Redesigning a minibinder against a carboxymuconolactone decarboxylase-like protein

The target is a carboxymuconolactone decarboxylase-like domain-containing protein from Ktedonobacterales, and the sequence used may represent one domain of it. Its site is mostly helical, with a long, largely nonpolar stretch flanked by charged residues and loops. The binder has 72 residues arranged in two helices. All structures and changes in binding come from computational modelling, and none is measured.

Target sequence: MHDQSPQSFQRLKDALLSGPGETSAALRQLLARQPDHLLRTPGESLDEALPAELKDYTTKVVTHAYKVMDQDVERLRAHGYTEQAIFEITVSVAFGAGDLCLTRGLAALEGATHAPEER

Starting binder: MLSRKKILEEMKEDLNQFYEKYVKRIKEIKKYRKEKGLKNDKAEEAESDMVALFYFFFVVIKVLEKIFKKED

Co-folded model of the target and the binder:
Amino acid sequence: MHDQSPQSFQRLKDALLSGPGETSAALRQLLARQPDHLLRTPGESLDEALPAELKDYTTKVVTHAYKVMDQDVERLRAHGYTEQAIFEITVSVAFGAGDLCLTRGLAALEGATHAPEER
Amino acid sequence: MLSRKKILEEMKEDLNQFYEKYVKRIKEIKKYRKEKGLKNDKAEEAESDMVALFYFFFVVIKVLEKIFKKED
């Protein structure tokens, strides 16, 4: 399927985004597309279809993952999300961001691999 | 959906494979070309992107283990 991507990464990503879960597959796929919005254009933020209560959380996972804490989870629980749903949301955003970085890195590695041995 | 534990285990395995397959390889290319006095601009670009990915997933795994893998 993908010529240079790790097959296990793609299989896990596909299972997470398209398989069964407490969240709908449509929501998980929408979440996985959000990093593209955040990382491409400073003025282009998150998709309007994304539930408003997920916007700050999604942004934090993409841009400041190390700052995600229990209180972030508790705020989403107060909006009615179960712990399992929040886990699914988090991994969906993470794999969306990771896939963008992997795609860019593989293209750059191909370039480095074919770079001439000249000064 | 796979259990949280299984998902985290598979993410860790993927991170290890990612390091061995791409990050380690890029660093070897950089070292070789630097020692030969060759340009490294493409390898440095590749390293930047792959290291960012490695660090991002490493942090995400640690956050998920801290917040979601806890007992109860």
């Amino acid at each position: 399927m993908h010529d240079q991507s790790p097959q296990s990464f793609q299989r896990l990503k596909d299972a997470l985004l398209s398989g069964p879960g407490e969240t709908s597959a449509a929501l998980r796929q929408l979440l996985a597309r959000q990093p593209d919005h955040l990382l491409r254009t400073p003025g282009e933020s998150l998709d309007e279809a994304l539930p408003a209560e997920l916007k700050d959380y999604t942004t934090k996972v993409v841009t400041h993952a190390y700052k995600v804490m229990d209180q972030d989870v508790e705020r989403l629980r107060a909006h009615g999300y179960t712990e399992q749903a929040i886990f699914e949301i988090t991994v969906s955003v993470a794999f969306g961001a990771g896939d963008l970085c992997l795609t860019r890195g593989l293209a750059a590695l191909e370039g480095a691999t074919h770079a001439p041995e000249e000064r | 959906m796979l259990s949280r534990k299984k998902i985290l285990e598979e993410m860790k395995e993927d991170l290890n494979q990612f390091y061995e397959k791409y990050v380690k390889r890029i660093k070897e290319i950089k070292k070789y070309r630097k020692e030969k006095g060759l340009k490294n601009d493409k390898a440095e670009e590749a390293e930047s992107d792959m290291v960012a990915l490695f660090y991002f997933f490493f942090v995400v795994i640690k956050v998920l283990e801290k917040i979601f893998k806890k007992e109860d």

Each variant is made from, and compared with, the best design so far, called the parent. Swaps are always in the binder.

1. Binding strength for the D49Q variant is predicted to be higher than for the parent. In the second helix, D49 forms a salt bridge with target R104. Glutamine gives up the bridge but still packs against R104 and also reaches target G105. A longer, neutral side chain may fit here better, although contacts elsewhere also shift. D49Q is carried forward.

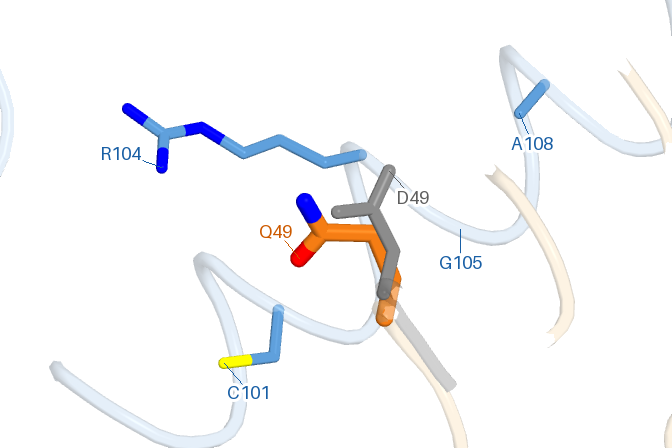
D49Q beside target R104 and G105, with the old side chain gray, the new one orange and target residues blue. These views use one predicted model apiece and draw its polar contacts as dashes; the text goes by what most predictions agree on, which may be fewer bonds.

2. Q49E probably makes for looser binding than the parent's in the model. Glutamate is almost the same shape as glutamine, yet it only grazes target R104 and G105. Burying a charge costs more than burying an amide, which may outweigh the attraction to arginine. Q49 stays.

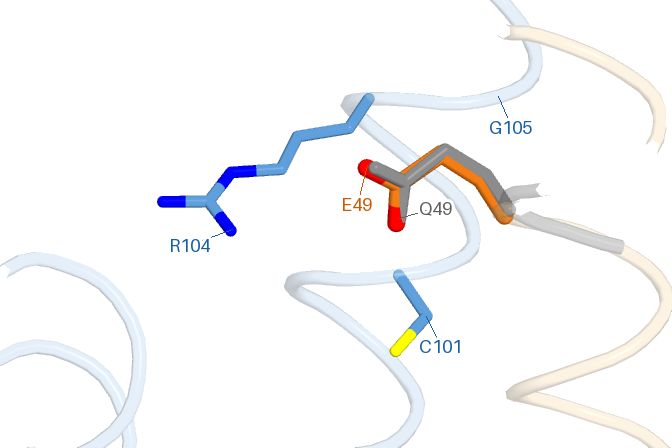
Q49E with target C101, R104 and G105.

3. If L2I and Q49E are introduced together, binding is expected to suffer. Near the binder's N terminus, L2 brushes target L12, and isoleucine adds only a faint contact with target A15. This time E49 packs on target R104 and G105 and forms the salt bridge. The swaps cannot be separated, but both glutamate variants trail the parent, suggesting that charge pairing is no advantage here.

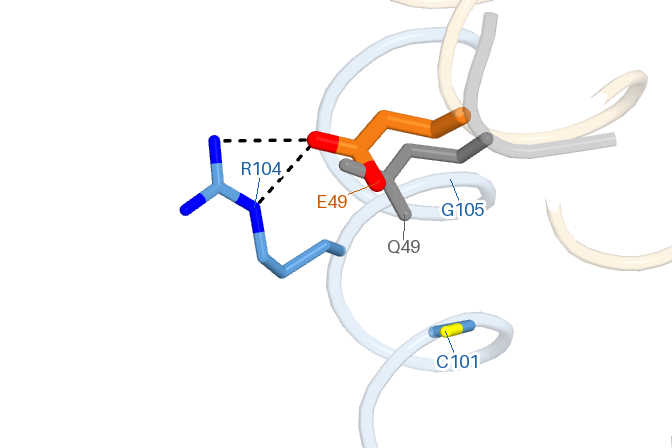
Q49E, from the variant with L2I, near target R104 and G105.

4. Carrying I7E and E71V, the binder is predicted to bind far worse than the parent. I7, in the first helix, packs on target F87, whereas glutamate lies against target L12. At the binder's tail, valine removes a like-charge approach to target E83 but finds no steady contact. Binder M1 also loses several contacts. Placing a charge among nonpolar residues is the likelier cause, though neither swap is tested alone.

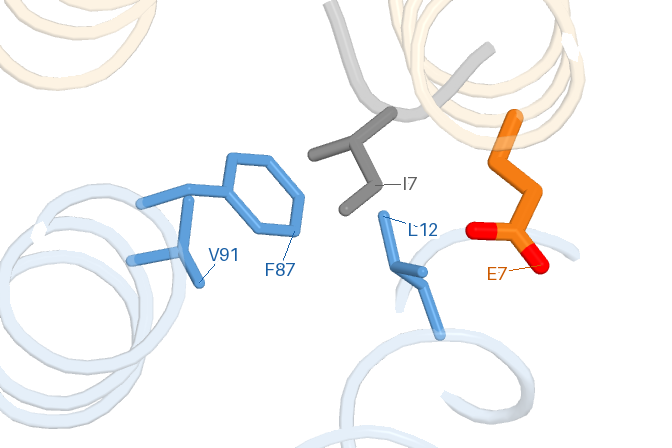
I7E among target L12, F87 and V91.

5. The modelled interface for G37Y is about as good as the parent's. Position 37 lies in the loop between the helices, and glycine and tyrosine alike make only glancing contact with target R119. The added ring finds little to pack against, and the swap is not kept.

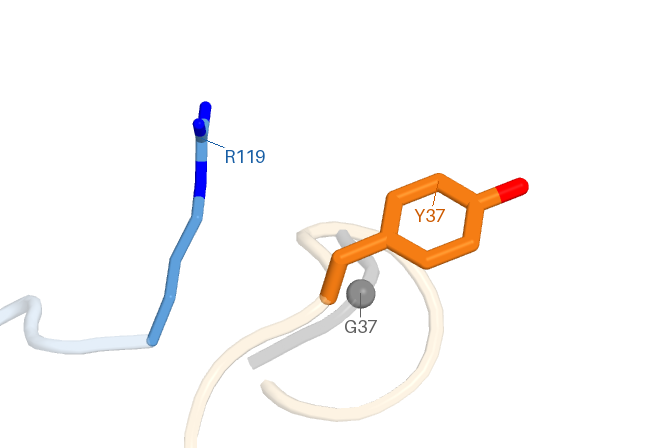
G37Y near target R119.

6. With D14R and K39E in place, the target is predicted to be engaged less well than by the parent. D14, in the first helix, hydrogen-bonds to target S8 and packs on target F9. Arginine bonds to the S8 backbone and lies against S8 and L12, leaving F9. In the loop, K39 packs on target R119, while glutamate makes no lasting contact. Either loss could matter.

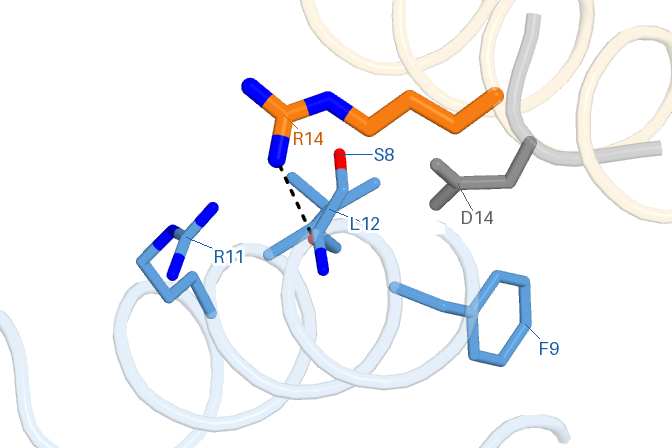
D14R with target S8, F9, R11 and L12.

7. Binding strength for the variant with D14S and F57W is computed to exceed the parent's. Serine keeps the contacts with target S8 and F9 and adds hydrogen bonds involving backbone atoms. In the second helix, tryptophan retains phenylalanine's contacts with target F9, F95 and G98 and extends to L12. A small polar group may nestle closer to the target backbone while the larger ring fills more space, but the credit cannot be divided. Both swaps are carried forward.

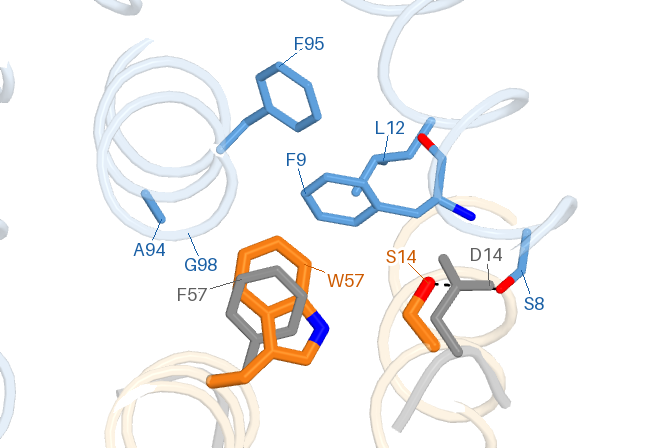
F57W and D14S with target S8, F9, L12, F95 and G98.

8. The pair M50V and W57F probably loosens predicted binding relative to the parent. M50, in the second helix, packs on target G105 and L106, which the shorter valine does not steadily reach. Phenylalanine at 57 holds target F9 and G98 but loses L12 and F95. Both swaps remove nonpolar bulk, so either may contribute.

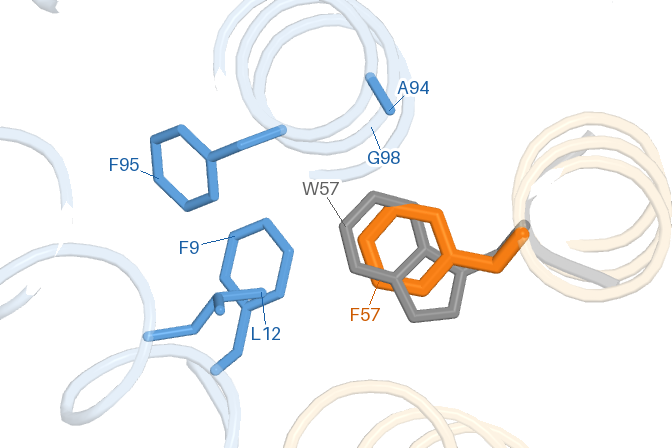
W57F facing target F9, L12, F95 and G98.

9. If F18L is introduced, no real change in binding is expected. F18, in the first helix, packs on target P6, F9 and L102. Leucine keeps P6 and L102, so an aromatic ring seems dispensable here when another large nonpolar group replaces it. The parent stands.

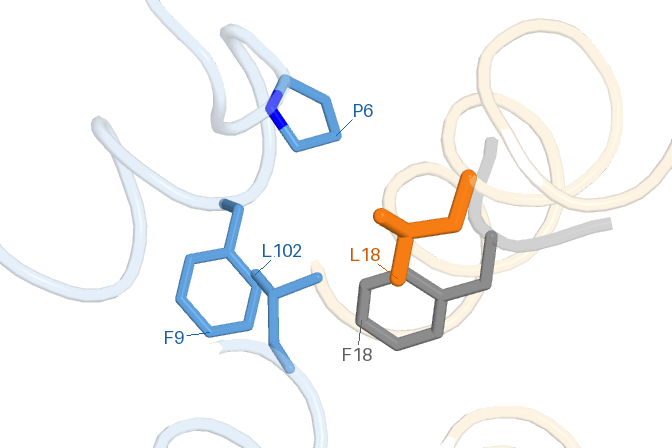
F18L with target P6, F9 and L102.

10. Carrying E10L and W57F, the binder is predicted to bind like the parent. In the first helix, leucine trades the salt bridge between E10 and target R11 for packing on S8, R11 and L12. F57 touches target F9, L12 and G98 but not F95. Unless leucine is compensating, tryptophan matters little, which casts suspicion on M50V in variant 8. Neither swap is kept.

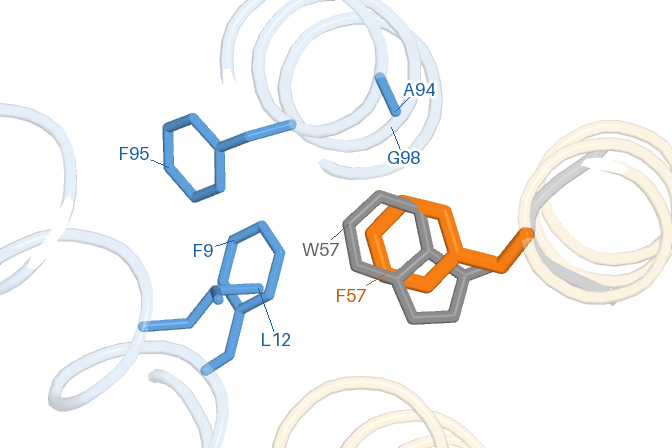
W57F, from the variant with E10L, near target F9, L12, F95 and G98.

11. The computed interface for K36F is likely on a par with the parent's. This residue ends the first helix and hydrogen-bonds to target R119 through its backbone. Phenylalanine keeps that bond, as expected for a contact that does not involve the side chain. The parent is unchanged.

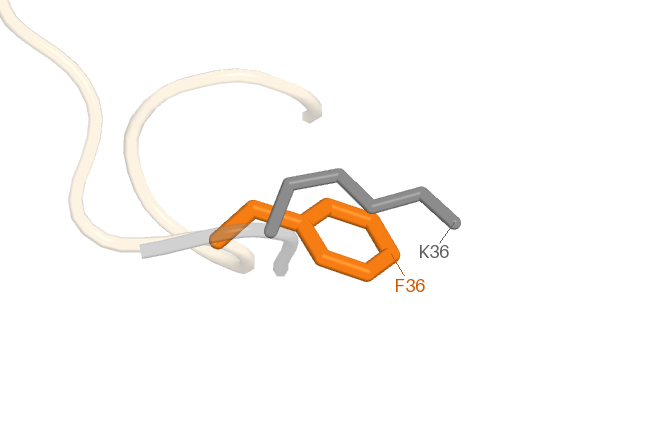
K36F, with no target residue close enough to be drawn.

12. With L53P in place, modelled binding is far worse than for the parent. L53 sits midway along the second helix, against target G98, C101 and L102. Proline keeps the last two but loses G98. It also lacks the backbone NH that a helix needs for hydrogen bonding, so it probably strains the helix carrying much of the interface. Contacts made by the first helix shift as well.

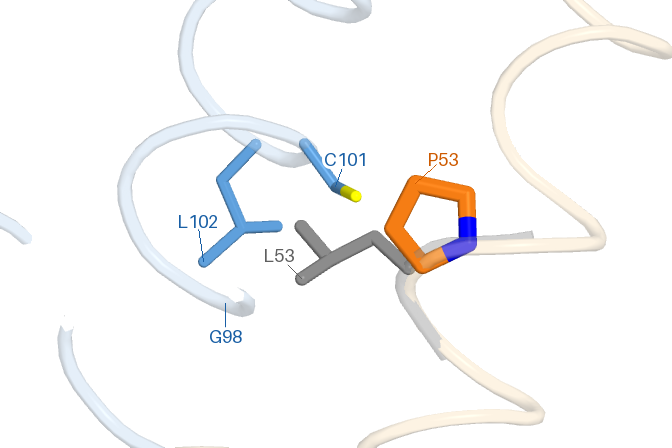
L53P against target G98, C101 and L102.

13. Predicted binding strength for the variant with A43V and W57I is lower than for the parent. Early in the second helix, valine firms up alanine's slight contact with target A112. Isoleucine at 57, however, loses target F9, L12 and F95 and scarcely meets G98. Emptying the space that either aromatic ring occupies is the more plausible cause, although the swaps are not separated.

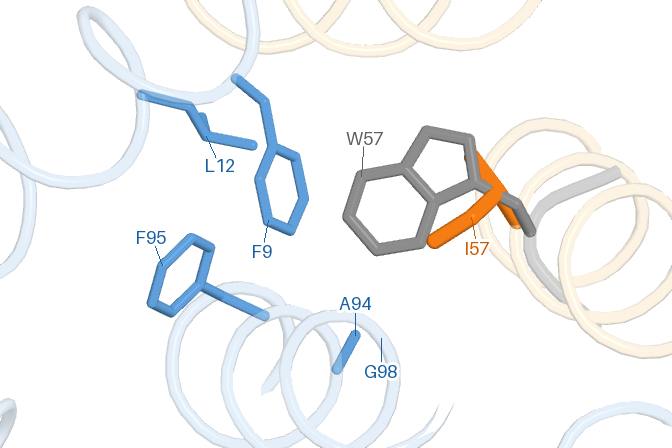
W57I with target F9, L12, F95 and G98.

14. K70R is probably indistinguishable from the parent in predicted binding. Neither lysine nor arginine at this tail position makes steady contact with the target, and the charge is unchanged. The swap is set aside.

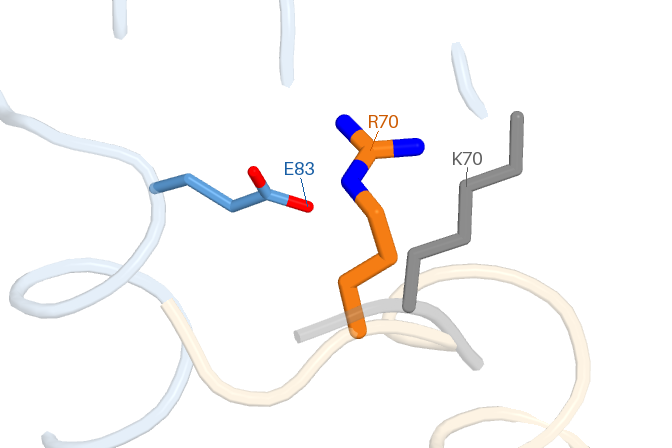
K70R near target E83.

15. If F56H is introduced, binding is expected to improve. In the second helix, F56 packs on target A94, A97 and G98. Histidine retains only A94 among these but hydrogen-bonds to the backbone of target V61. A ring that can both pack and satisfy a backbone polar group seems to suit this spot better than a purely nonpolar one. Next door, binder W57 also gains contact with A94. F56H is carried forward.

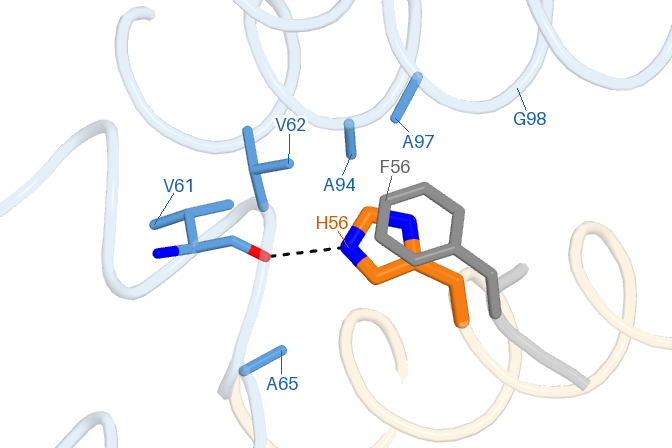
F56H with target V61, A94, A97 and G98.

16. Carrying E10F, the binder matches the parent in predicted binding. Phenylalanine packs on target R11 and L12, as glutamate does, but cannot form the salt bridge with R11. Either the bridge is worth little or the ring makes up for it. E10 stays.

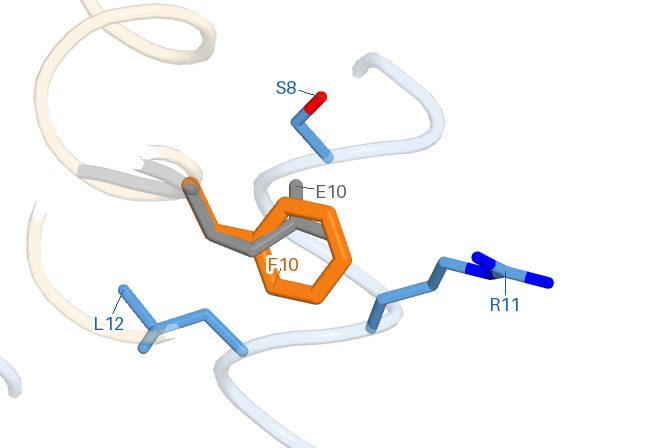
E10F beside target S8, R11 and L12.

17. The modelled interface for V59L is likely equal to the parent's. V59, in the second helix, packs on target A65 and Y66, while leucine touches them only lightly despite its extra length. The contacts do not explain why this costs nothing. The swap is not adopted.

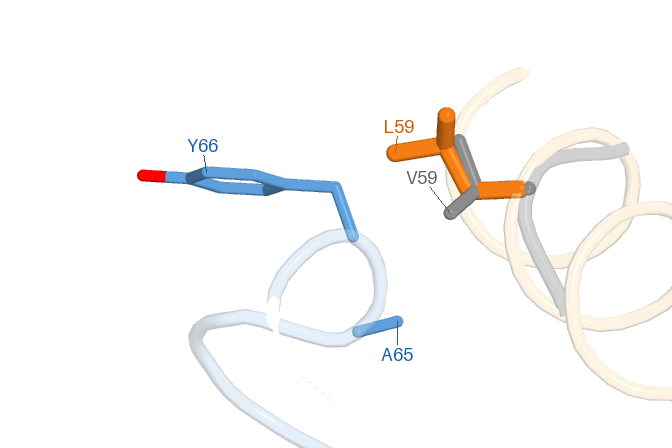
V59L with target A65 and Y66.

18. With L64M in place, the target is predicted to be engaged as well as by the parent. Late in the second helix, L64 packs on target F87 and T90. Methionine keeps both and adds V91, while a few contacts elsewhere are lost. Either nonpolar side chain appears adequate, and leucine remains.

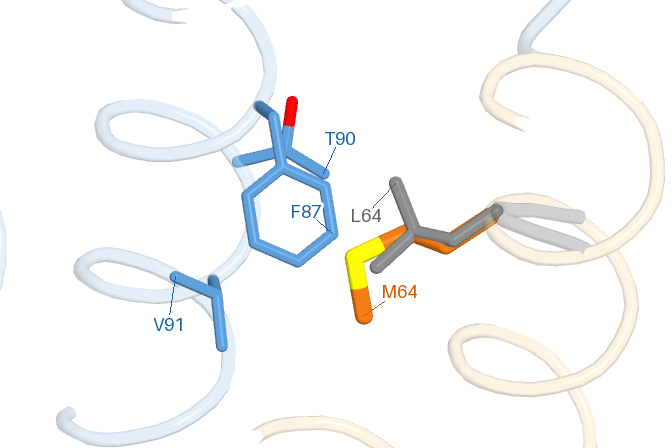
L64M against target F87, T90 and V91.

19. Binding strength for the E10A variant is computed to be level with the parent's. Alanine touches target L12 but gives up both the packing and the salt bridge with target R11. Since even this small side chain suffices, the bridge probably contributes little, perhaps because water competes for the charges. The parent is retained.

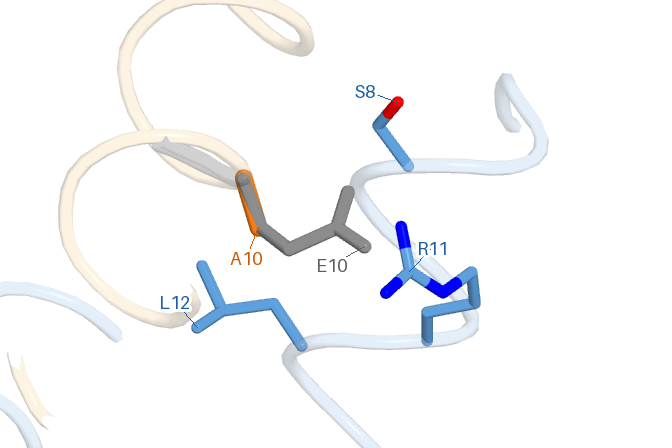
E10A near target S8, R11 and L12.

The best design is variant 15, which carries D14S, D49Q, F56H and F57W. Its interface is modelled with confidence, and its predicted binding is far better than that of the starting binder.

Final binder: MLSRKKILEEMKESLNQFYEKYVKRIKEIKKYRKEKGLKNDKAEEAESQMVALFYHWFVVIKVLEKIFKKED

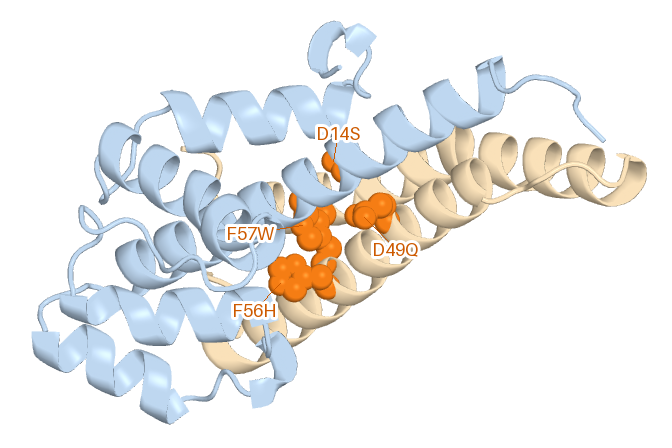
The final complex, with the target pale blue, the binder pale orange and the side chains that differ from the start as orange spheres.

The predictions favor an unbroken second helix laid along the target's nonpolar stretch. They support leucine at binder position 53, an aromatic ring at 57 against target F9 and G98, and leucine or methionine at 64 against target F87. On evidence from paired swaps, they also favor methionine at 50, isoleucine at 7 and a small polar residue at 14 beside target S8 and F9. Position 18 accepts phenylalanine or leucine.

The clearest single gains come from glutamine at 49, beside target R104 and G105, and histidine at 56, which bonds to the target V61 backbone. Salt bridges to target R104 and R11 bring no evident benefit, and the swaps tried at binder positions 10, 36, 37, 59 and 70 make little difference. The predictions argue against proline at 53 and an acid at 49 and, less directly, against an acid at 7, valine at 50 and isoleucine at 57.